Biochemist: The target is an LLM class flavin-dependent oxidoreductase from Actinomycetes, and the site mixes strands, hydrophobic helix residues and several arginines. How does a minibinder satisfy backbone hydrogen bonds, greasy surface and charge all at once?

The target sequence is: MRPATGPVKLGVSLGLWQDRPAGEALLTARAADELGYGELWVGEMATYDAFALATAVGLATGRIGLTVGPLAVAVRDPMMIAMGVASVSDLVGRPVNVAVGTSSPLVVEDWHGRSRARAATALREAVRALRPLLDGG

The starting binder, 81 residues long, is: NDDFAFVGGYFGVLITNDEDYTIEVWVYDKEKKEYYLVRTFKNSELLNVEVFTSDDDSIVIVAILIEDEDGNKEIVIMRLR

Co-folded model of the target and the binder:
Amino acid sequence: MRPATGPVKLGVSLGLWQDRPAGEALLTARAADELGYGELWVGEMATYDAFALATAVGLATGRIGLTVGPLAVAVRDPMMIAMGVASVSDLVGRPVNVAVGTSSPLVVEDWHGRSRARAATALREAVRALRPLLDGG
Amino acid sequence: NDDFAFVGGYFGVLITNDEDYTIEVWVYDKEKKEYYLVRTFKNSELLNVEVFTSDDDSIVIVAILIEDEDGNKEIVIMRLR
Repeated sequence: MRPATGPVKLGVSLGLWQDRPAGEALLTARAADELGYGELWVGEMATYDAFALATAVGLATGRIGLTVGPLAVAVRDPMMIAMGVASVSDLVGRPVNVAVGTSSPLVVEDWHGRSRARAATALREAVRALRPLLDGG
Repeated sequence: NDDFAFVGGYFGVLITNDEDYTIEVWVYDKEKKEYYLVRTFKNSELLNVEVFTSDDDSIVIVAILIEDEDGNKEIVIMRLR
């Protein structure tokens, strides 16, 4: 079954299944690629680094688009995000998109011991810093 | 209600929901290297964002789920490109 017939592509989200083996994400990614889904979204999980998983699924697939995210800007700074995106893109041989966000108090404060104060401002600043880094600046 | 999306590549989208219950939708202008404001929603809380693009990013559609002060929910679909 092809999930999309219009001009926009449909995505499959990985990375939200934290209690499952990483190999299942690879099988899902291959299936999505073969079924004609347009984009894989590789989110950050408690047990899997998003860039590591994105590299693995990107190498396991041929044509499907890749987006890493959403990534927490309070946890990963813009330079590290840009390096990860560039690294995955180079290794996989395909463009890689990225999405970022503010995440939750559980992840930011409880897991990482970081502040979520002024989260919307921090996100705006991170996005402005991130854009030129992604554009090859 | 704090999740914001930035989609890389040719097209950038920034959606924020400040403490004053205002949602702003910004789009990146590559020539000016700046984000510009395209929509504002007042008295609203952002619950979810989904971004849909064509293969070459010539079409970008954003769907947001918002909630007003009475608890009513609405999906707003915007073609940003």

Structural biologist: All the structures here are predicted, and every binding outcome is computed from them rather than measured. At the start, binder D2 and D18 form salt bridges with target R116 and R124, binder L14 and Y35 rest against target L123 and V127, and binder T53 pairs its backbone with target K9. Each trial edits the incumbent, the best design so far, and is compared with it.

Biochemist: Binder T16 lies against target R124 and hydrogen bonds to it. Does T16E improve recognition of the target?

Structural biologist: No, predicted recognition worsens, and the binder has no reliable placement. Glutamate complements arginine's charge, but the short, branched threonine may suit this strand position better.

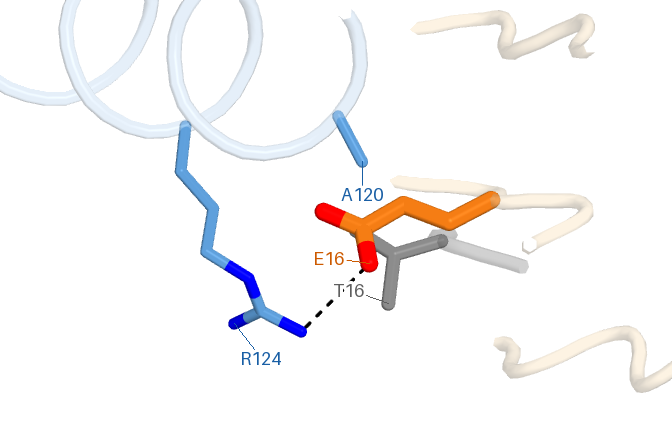
T16E beside target A120 and R124, with the old side chain gray, the new one orange and target residues blue. Here and below, any dashes link polar atoms that lie close in one sampled model; only those that persist from model to model count as bonds in the text.

Biochemist: Binder S54, in a loop, grazes target P7, V8 and K9. With S54V, would binding get stronger?

Structural biologist: No, it is predicted to weaken. The pose is too uncertain for contacts to explain why, though the loop may prefer a small polar residue.

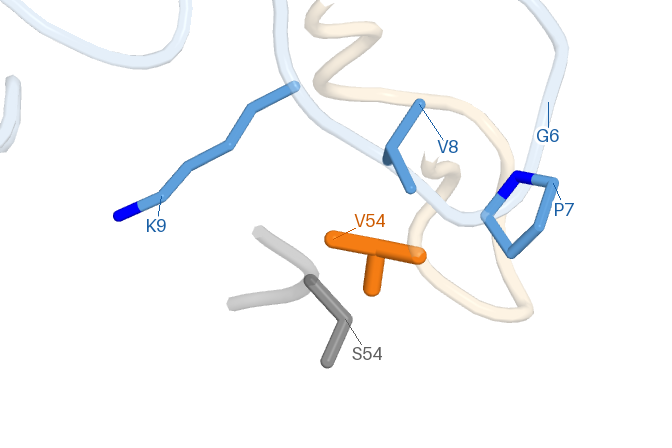
S54V laid onto the earlier pose, with target G6, P7, V8 and K9.

Biochemist: Binder L14 packs against target L123, and binder E24 brushes target R124. Is L14D/E24L a stronger binder?

Structural biologist: No, it is modelled as weaker, with no dependable pose. A carboxylate facing leucine is a plausible cost, but either edit could be responsible.

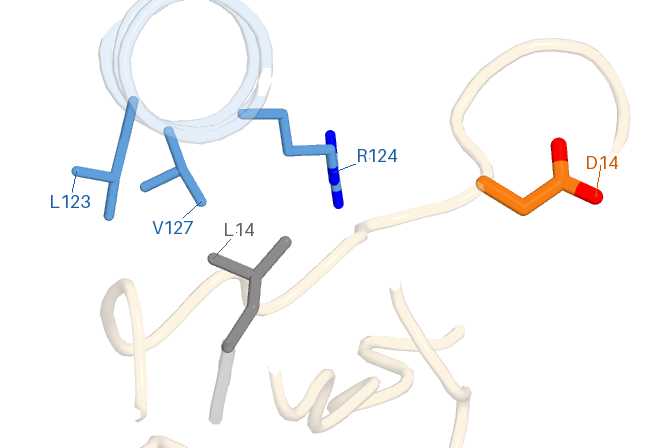
L14D laid onto the earlier pose, with target L123, R124 and V127.

Biochemist: Binder D57 sits in a loop without a lasting target contact. What is the expected outcome of D57Y?

Structural biologist: Probably improved binding, and this becomes the incumbent. The tyrosine hydrogen bonds to target N97, while binder F4 and F6 gain packing against target W41 and T67. Its longer reach may help seat the binder on the target's strands.

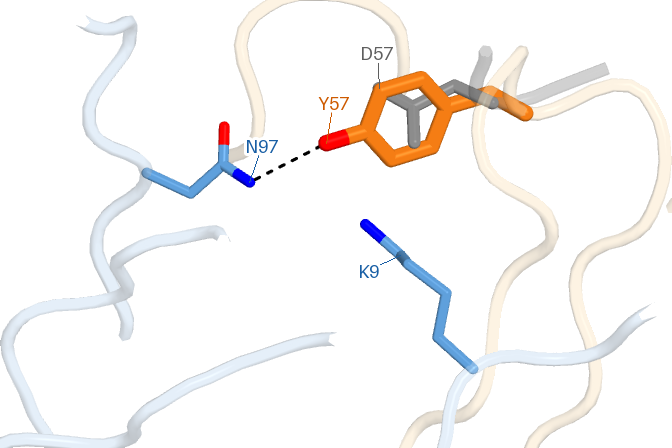
D57Y with target K9 and N97.

Biochemist: Binder D3 makes backbone hydrogen bonds with target T102 and packs against T102 and A120. Binder V7 pairs its backbone with target V98 and touches L134. Is the effect of D3S/V7I on affinity positive, negative or null?

Structural biologist: Positive and large in the predictions, so both edits carry forward. S3 keeps the hydrogen bonds but sheds the packing. I7, on the first strand, stays paired and packs against target V98, L130 and L134. Binder I59 gains target V8, while binder G9 loses a hydrogen bond to target N97. Isoleucine probably fills the hydrophobic space between strand and helix better, but neither edit is tested alone.

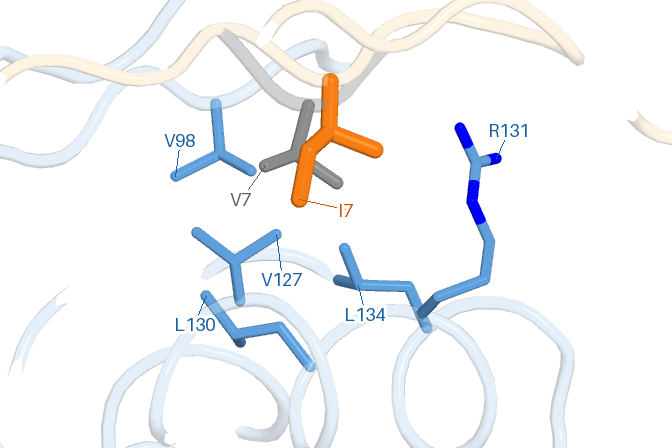
V7I with target V98, V127, L130, R131 and L134.

Biochemist: The backbone of binder G9 hydrogen bonds to target R131, and binder V51 leans on target W41. True or false: G9W/V51M changes binding very little.

Structural biologist: False; predicted binding deteriorates. M51 still meets W41, while W9 touches target P95 and hydrogen bonds to V96 and N97. Binder D55 and I59 lose their hold on target K9 and V8. The new contacts may come at the expense of fit elsewhere, though the blame cannot be divided.

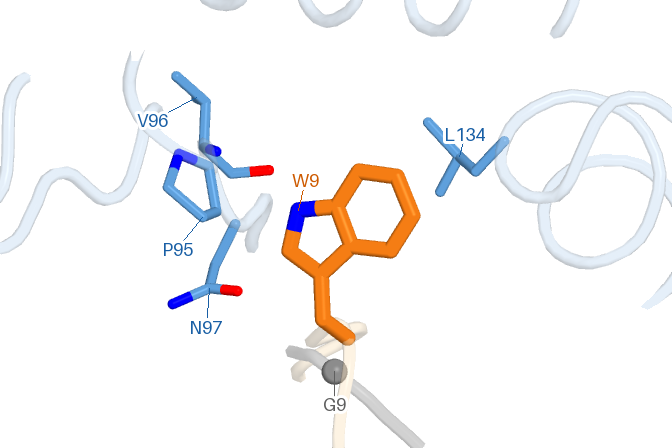
G9W with target P95, V96, N97 and L134.

Biochemist: On the binder's second strand, I15 skims target L123 and T16 rests on target R124. Does I15W/T16Y improve recognition?

Structural biologist: No, computed recognition is far worse. W15 packs against L123 and R124, but Y16 finds no steady partner, and binder D2 loses its salt bridge to target R116. Two adjacent aromatics may be too bulky against this helix.

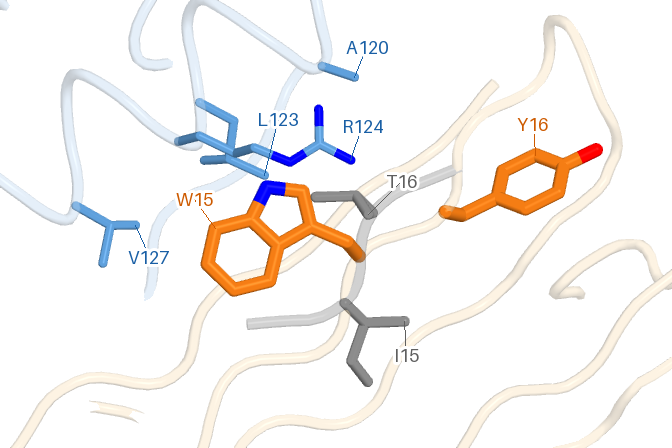
I15W/T16Y with target A120, L123, R124 and V127.

Biochemist: Binder D2 pairs with target R116, and binder Y10 just reaches target R131. Would D2I/Y10W strengthen binding?

Structural biologist: No, it is expected to weaken greatly. Neither new residue keeps a target contact, the pose shifts, and binder F4 leaves target W41. Removing a polar partner for R116 may contribute, though the tryptophan could too.

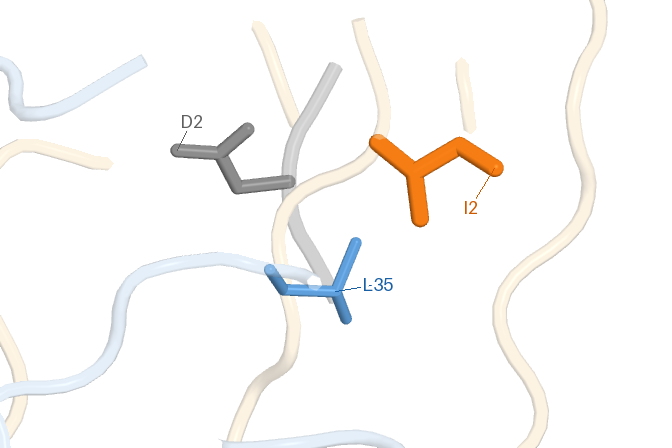
D2I with target L35, the old binder laid onto the new pose.

Biochemist: Binder A5, on the first strand, pairs its backbone with target V100. Is A5L a stronger binder?

Structural biologist: No, it is predicted to be far weaker. Leucine keeps the pairing and adds packing against target V100 and V127, but binder F6 loses target T67 and binder L14 loses target R124. The larger side chain probably wedges the surfaces apart, gaining contacts at its neighbours' expense.

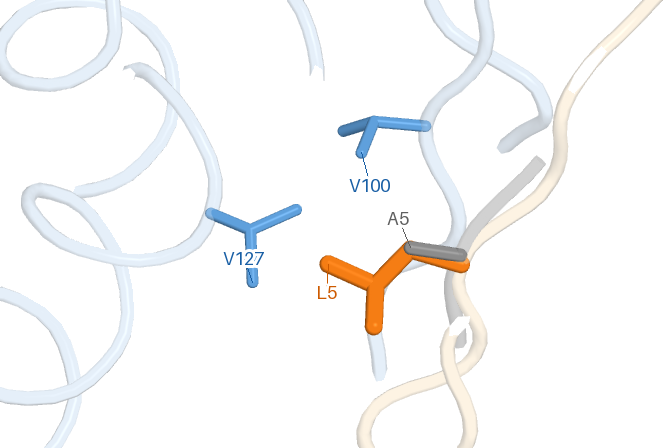
A5L with target V100 and V127.

Biochemist: Binder D2 has its salt bridge to target R116, and binder G12 lightly touches target R131. What is expected of D2T/G12Y?

Structural biologist: Probably much diminished binding. No trustworthy pose emerges, so contacts cannot distinguish losing the aspartate from crowding a glycine position on the second strand.

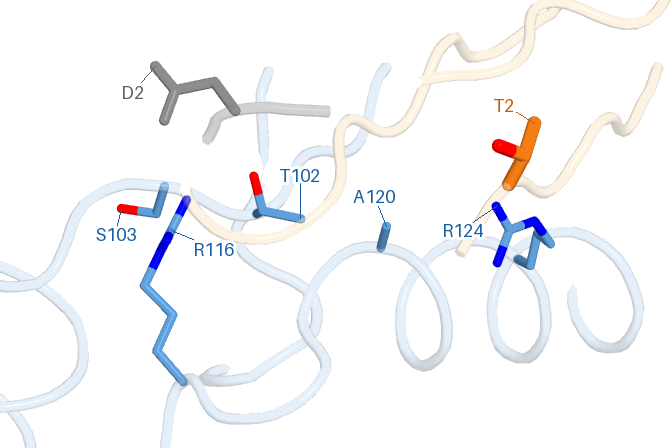
D2T laid onto the earlier pose, with target T102, S103, R116, A120 and R124.

Biochemist: D2L alone replaces that same partner of target R116. Is its effect on affinity positive, negative or null?

Structural biologist: Strongly negative, as modelled. L2 only grazes target T102, and the bridge from binder D55 to target K9 also goes. A hydrophobic side chain seems poorly suited to these polar target loops.

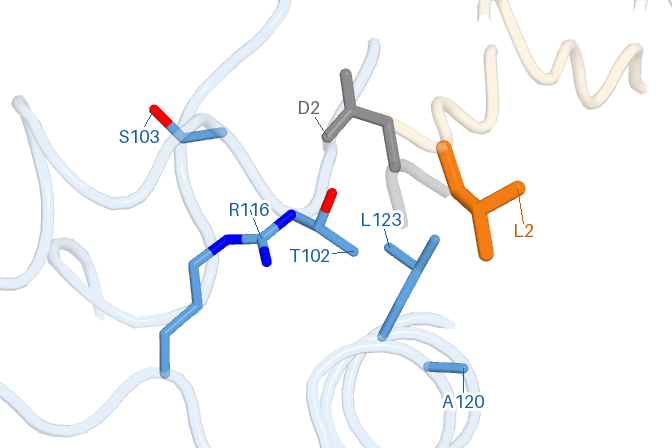
D2L with target T102, S103, R116, A120 and L123.

Biochemist: Binder A5 pairs with target V100, and binder N17 brushes target A120. True or false: A5I/N17L makes little difference to binding.

Structural biologist: False; predicted binding deteriorates sharply, leaving no reliable pose. As with A5L, crowding at position 5 is a likely cause, although N17L may contribute.

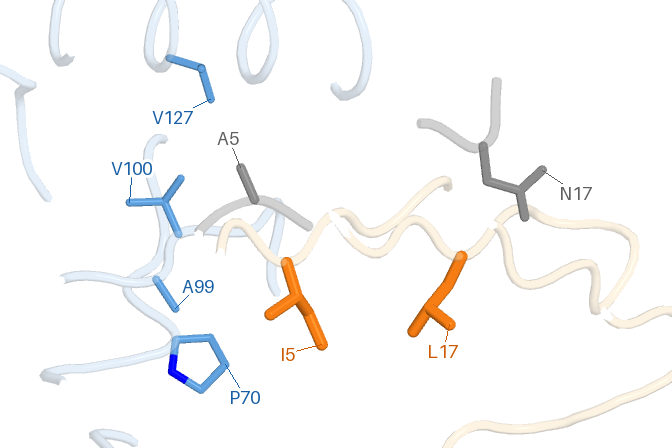
A5I/N17L with target P70, A99, V100 and V127.

Biochemist: Binder R79, on the last strand, has no regular target contact. Does R79F improve recognition?

Structural biologist: No, predicted recognition is essentially unaffected, and the incumbent stays. F79 makes no steady contact either. Binder D18 loses its salt bridge to target R124, which suggests that bridge is dispensable.

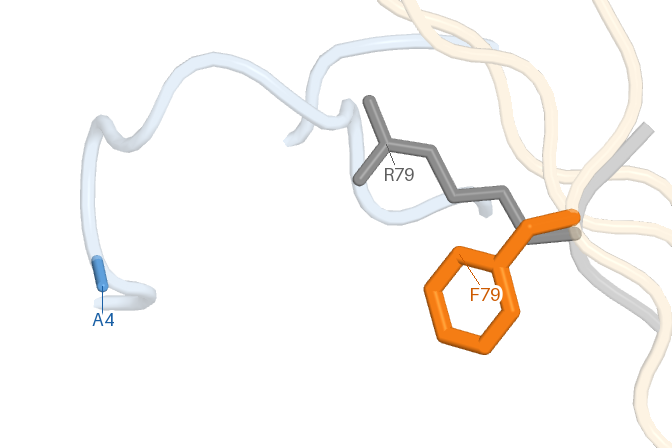
R79F with target A4.

Biochemist: Binder G8, in the loop after the first strand, scarcely touches target N97. Would G8S make binding stronger?

Structural biologist: No, computed binding stays about the same. S8 packs against N97 and its backbone hydrogen bonds to target R131, but binder G9 loses its own bond to R131. It looks like an even trade.

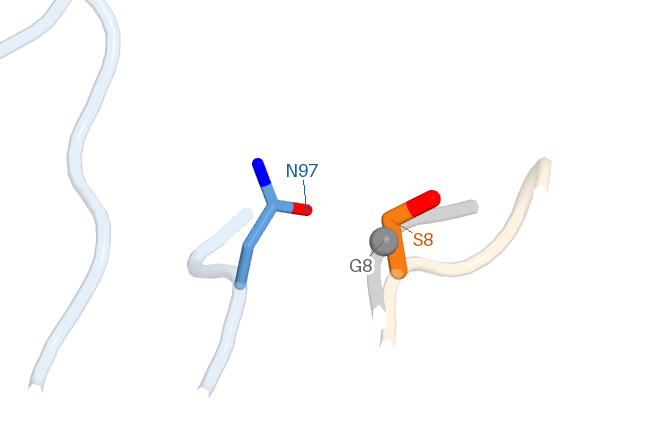
G8S with target N97.

Biochemist: G8S/K32S combines that edit near target N97 with one at binder K32, a loop residue without a steady target contact. Is it a stronger binder?

Structural biologist: No, it is predicted to bind about as well as the incumbent. S8 makes the same trade, and S32 finds no partner. The bridge from binder D55 to target K9 disappears, apparently at little cost.

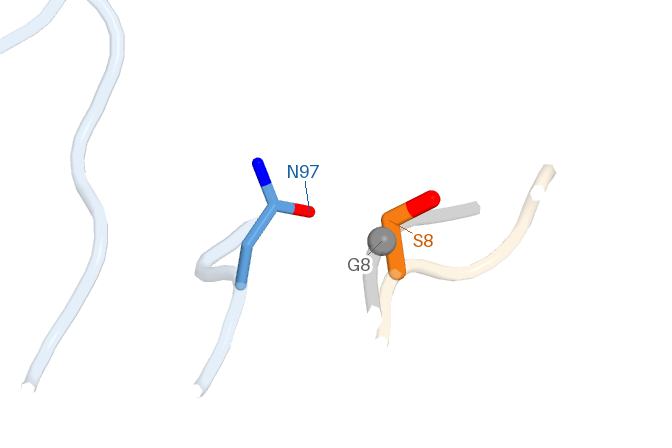
G8S, from G8S/K32S, with target N97.

Biochemist: Binder G8 and Y10 make only glancing contact with target N97 and R131, respectively. What is the expected outcome of G8T/Y10D?

Structural biologist: Probably improved binding, and both edits join the incumbent. T8 packs against N97 and bonds to R131 through its backbone, while D10 only brushes R131. Binder Y57 gains packing and a hydrogen bond with target E39, though binder F4 and I7 lose target W41 and L134. Threonine may steady the loop, or aspartate may favor the nearby positive charge; the trial does not separate them.

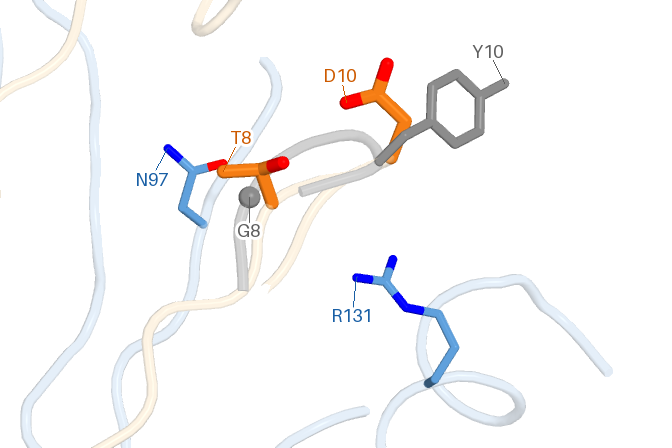
G8T/Y10D with target N97 and R131.

Biochemist: Binder G9 hydrogen bonds through its backbone to target R131. Is the effect of G9R positive, negative or null?

Structural biologist: Null for predicted affinity. R9 keeps the same bond, presumably because it needs no particular side chain.

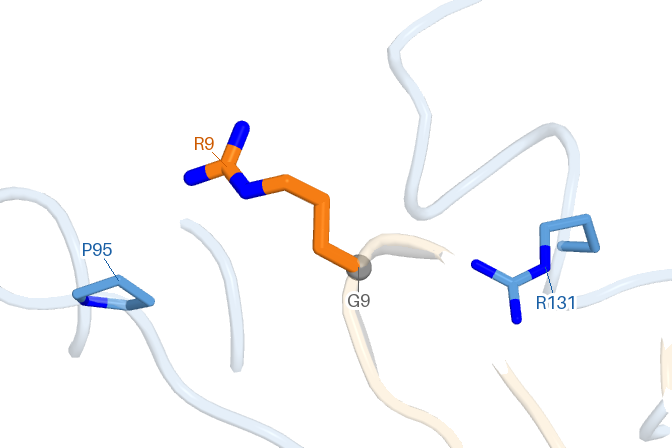
G9R with target P95 and R131.

Biochemist: Binder D2 and D18 form salt bridges with target R116 and R124. True or false: D2N/D18G changes binding very little.

Structural biologist: True, in the predictions. Both bridges go: N2 lightly touches target T102, S103 and R116, and G18 grazes target A120. Set beside D2L, this suggests that position 2 depends more on aspartate-like polarity and shape than on charge.

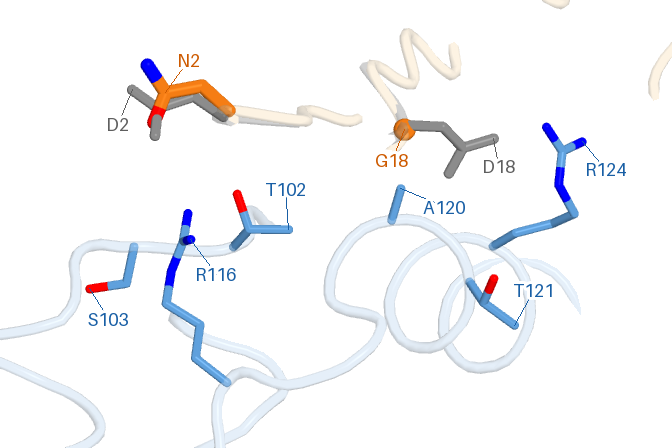
D2N/D18G with target T102, S103, R116, A120, T121 and R124.

Biochemist: Binder F6, on the first strand, lies against target W41, T67 and N97. Does F6W improve recognition?

Structural biologist: No, modelled recognition is about the same. W6 packs against W41 and N97 and hydrogen bonds to T67, and binder I7 regains target L134. Either aromatic ring seems to cover this surface adequately.

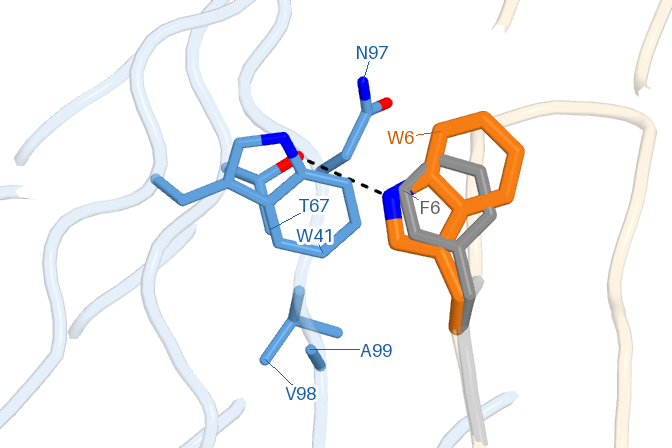
F6W with target W41, T67, N97, V98 and A99.

Biochemist: Which design ranks highest overall?

Structural biologist: The one carrying D3S/V7I/G8T/Y10D/D57Y, which has a confidently modelled interface and is predicted to bind far better than the start.

Its sequence is: NDSFAFITGDFGVLITNDEDYTIEVWVYDKEKKEYYLVRTFKNSELLNVEVFTSDDYSIVIVAILIEDEDGNKEIVIMRLR

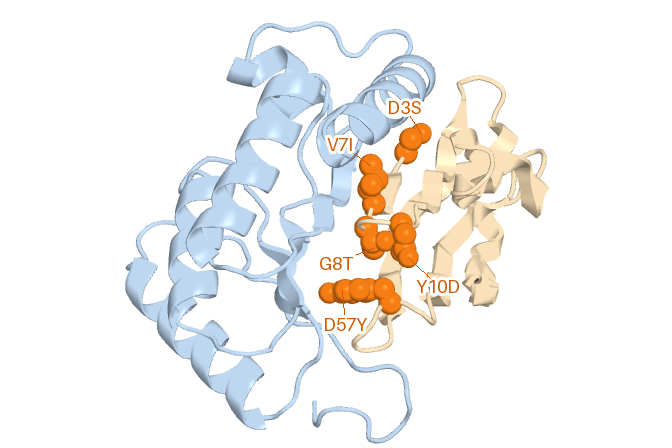
The whole final complex, with the target pale blue, the binder pale orange and side chains that differ from the start as orange spheres.

Biochemist: What does this target want from a binder?

Structural biologist: The predictions favor a foundation of backbone pairing: binder S3, A5 and I7 with target T102, V100 and V98, and binder T53 with target K9. Along the binder's first strand, they favor a small residue at 5, an aromatic at 6 against target W41, and a branched hydrophobe at 7 reaching target V127 and L130. Binder L14 and T16 suit the helix at target L123 and R124, and tyrosine at 57 reaches target E39 and N97. S3 with I7, and T8 with D10, are supported only as pairs.

Binder position 2 fares best with aspartate or asparagine, while individual salt bridges appear negotiable. The predictions argue against a hydrophobe at 2, extra bulk at 5, glutamate at 16 and valine at 54. Less certainly, since these edits come in pairs, they also disfavor charge at 14 and large aromatics at 15 and 16.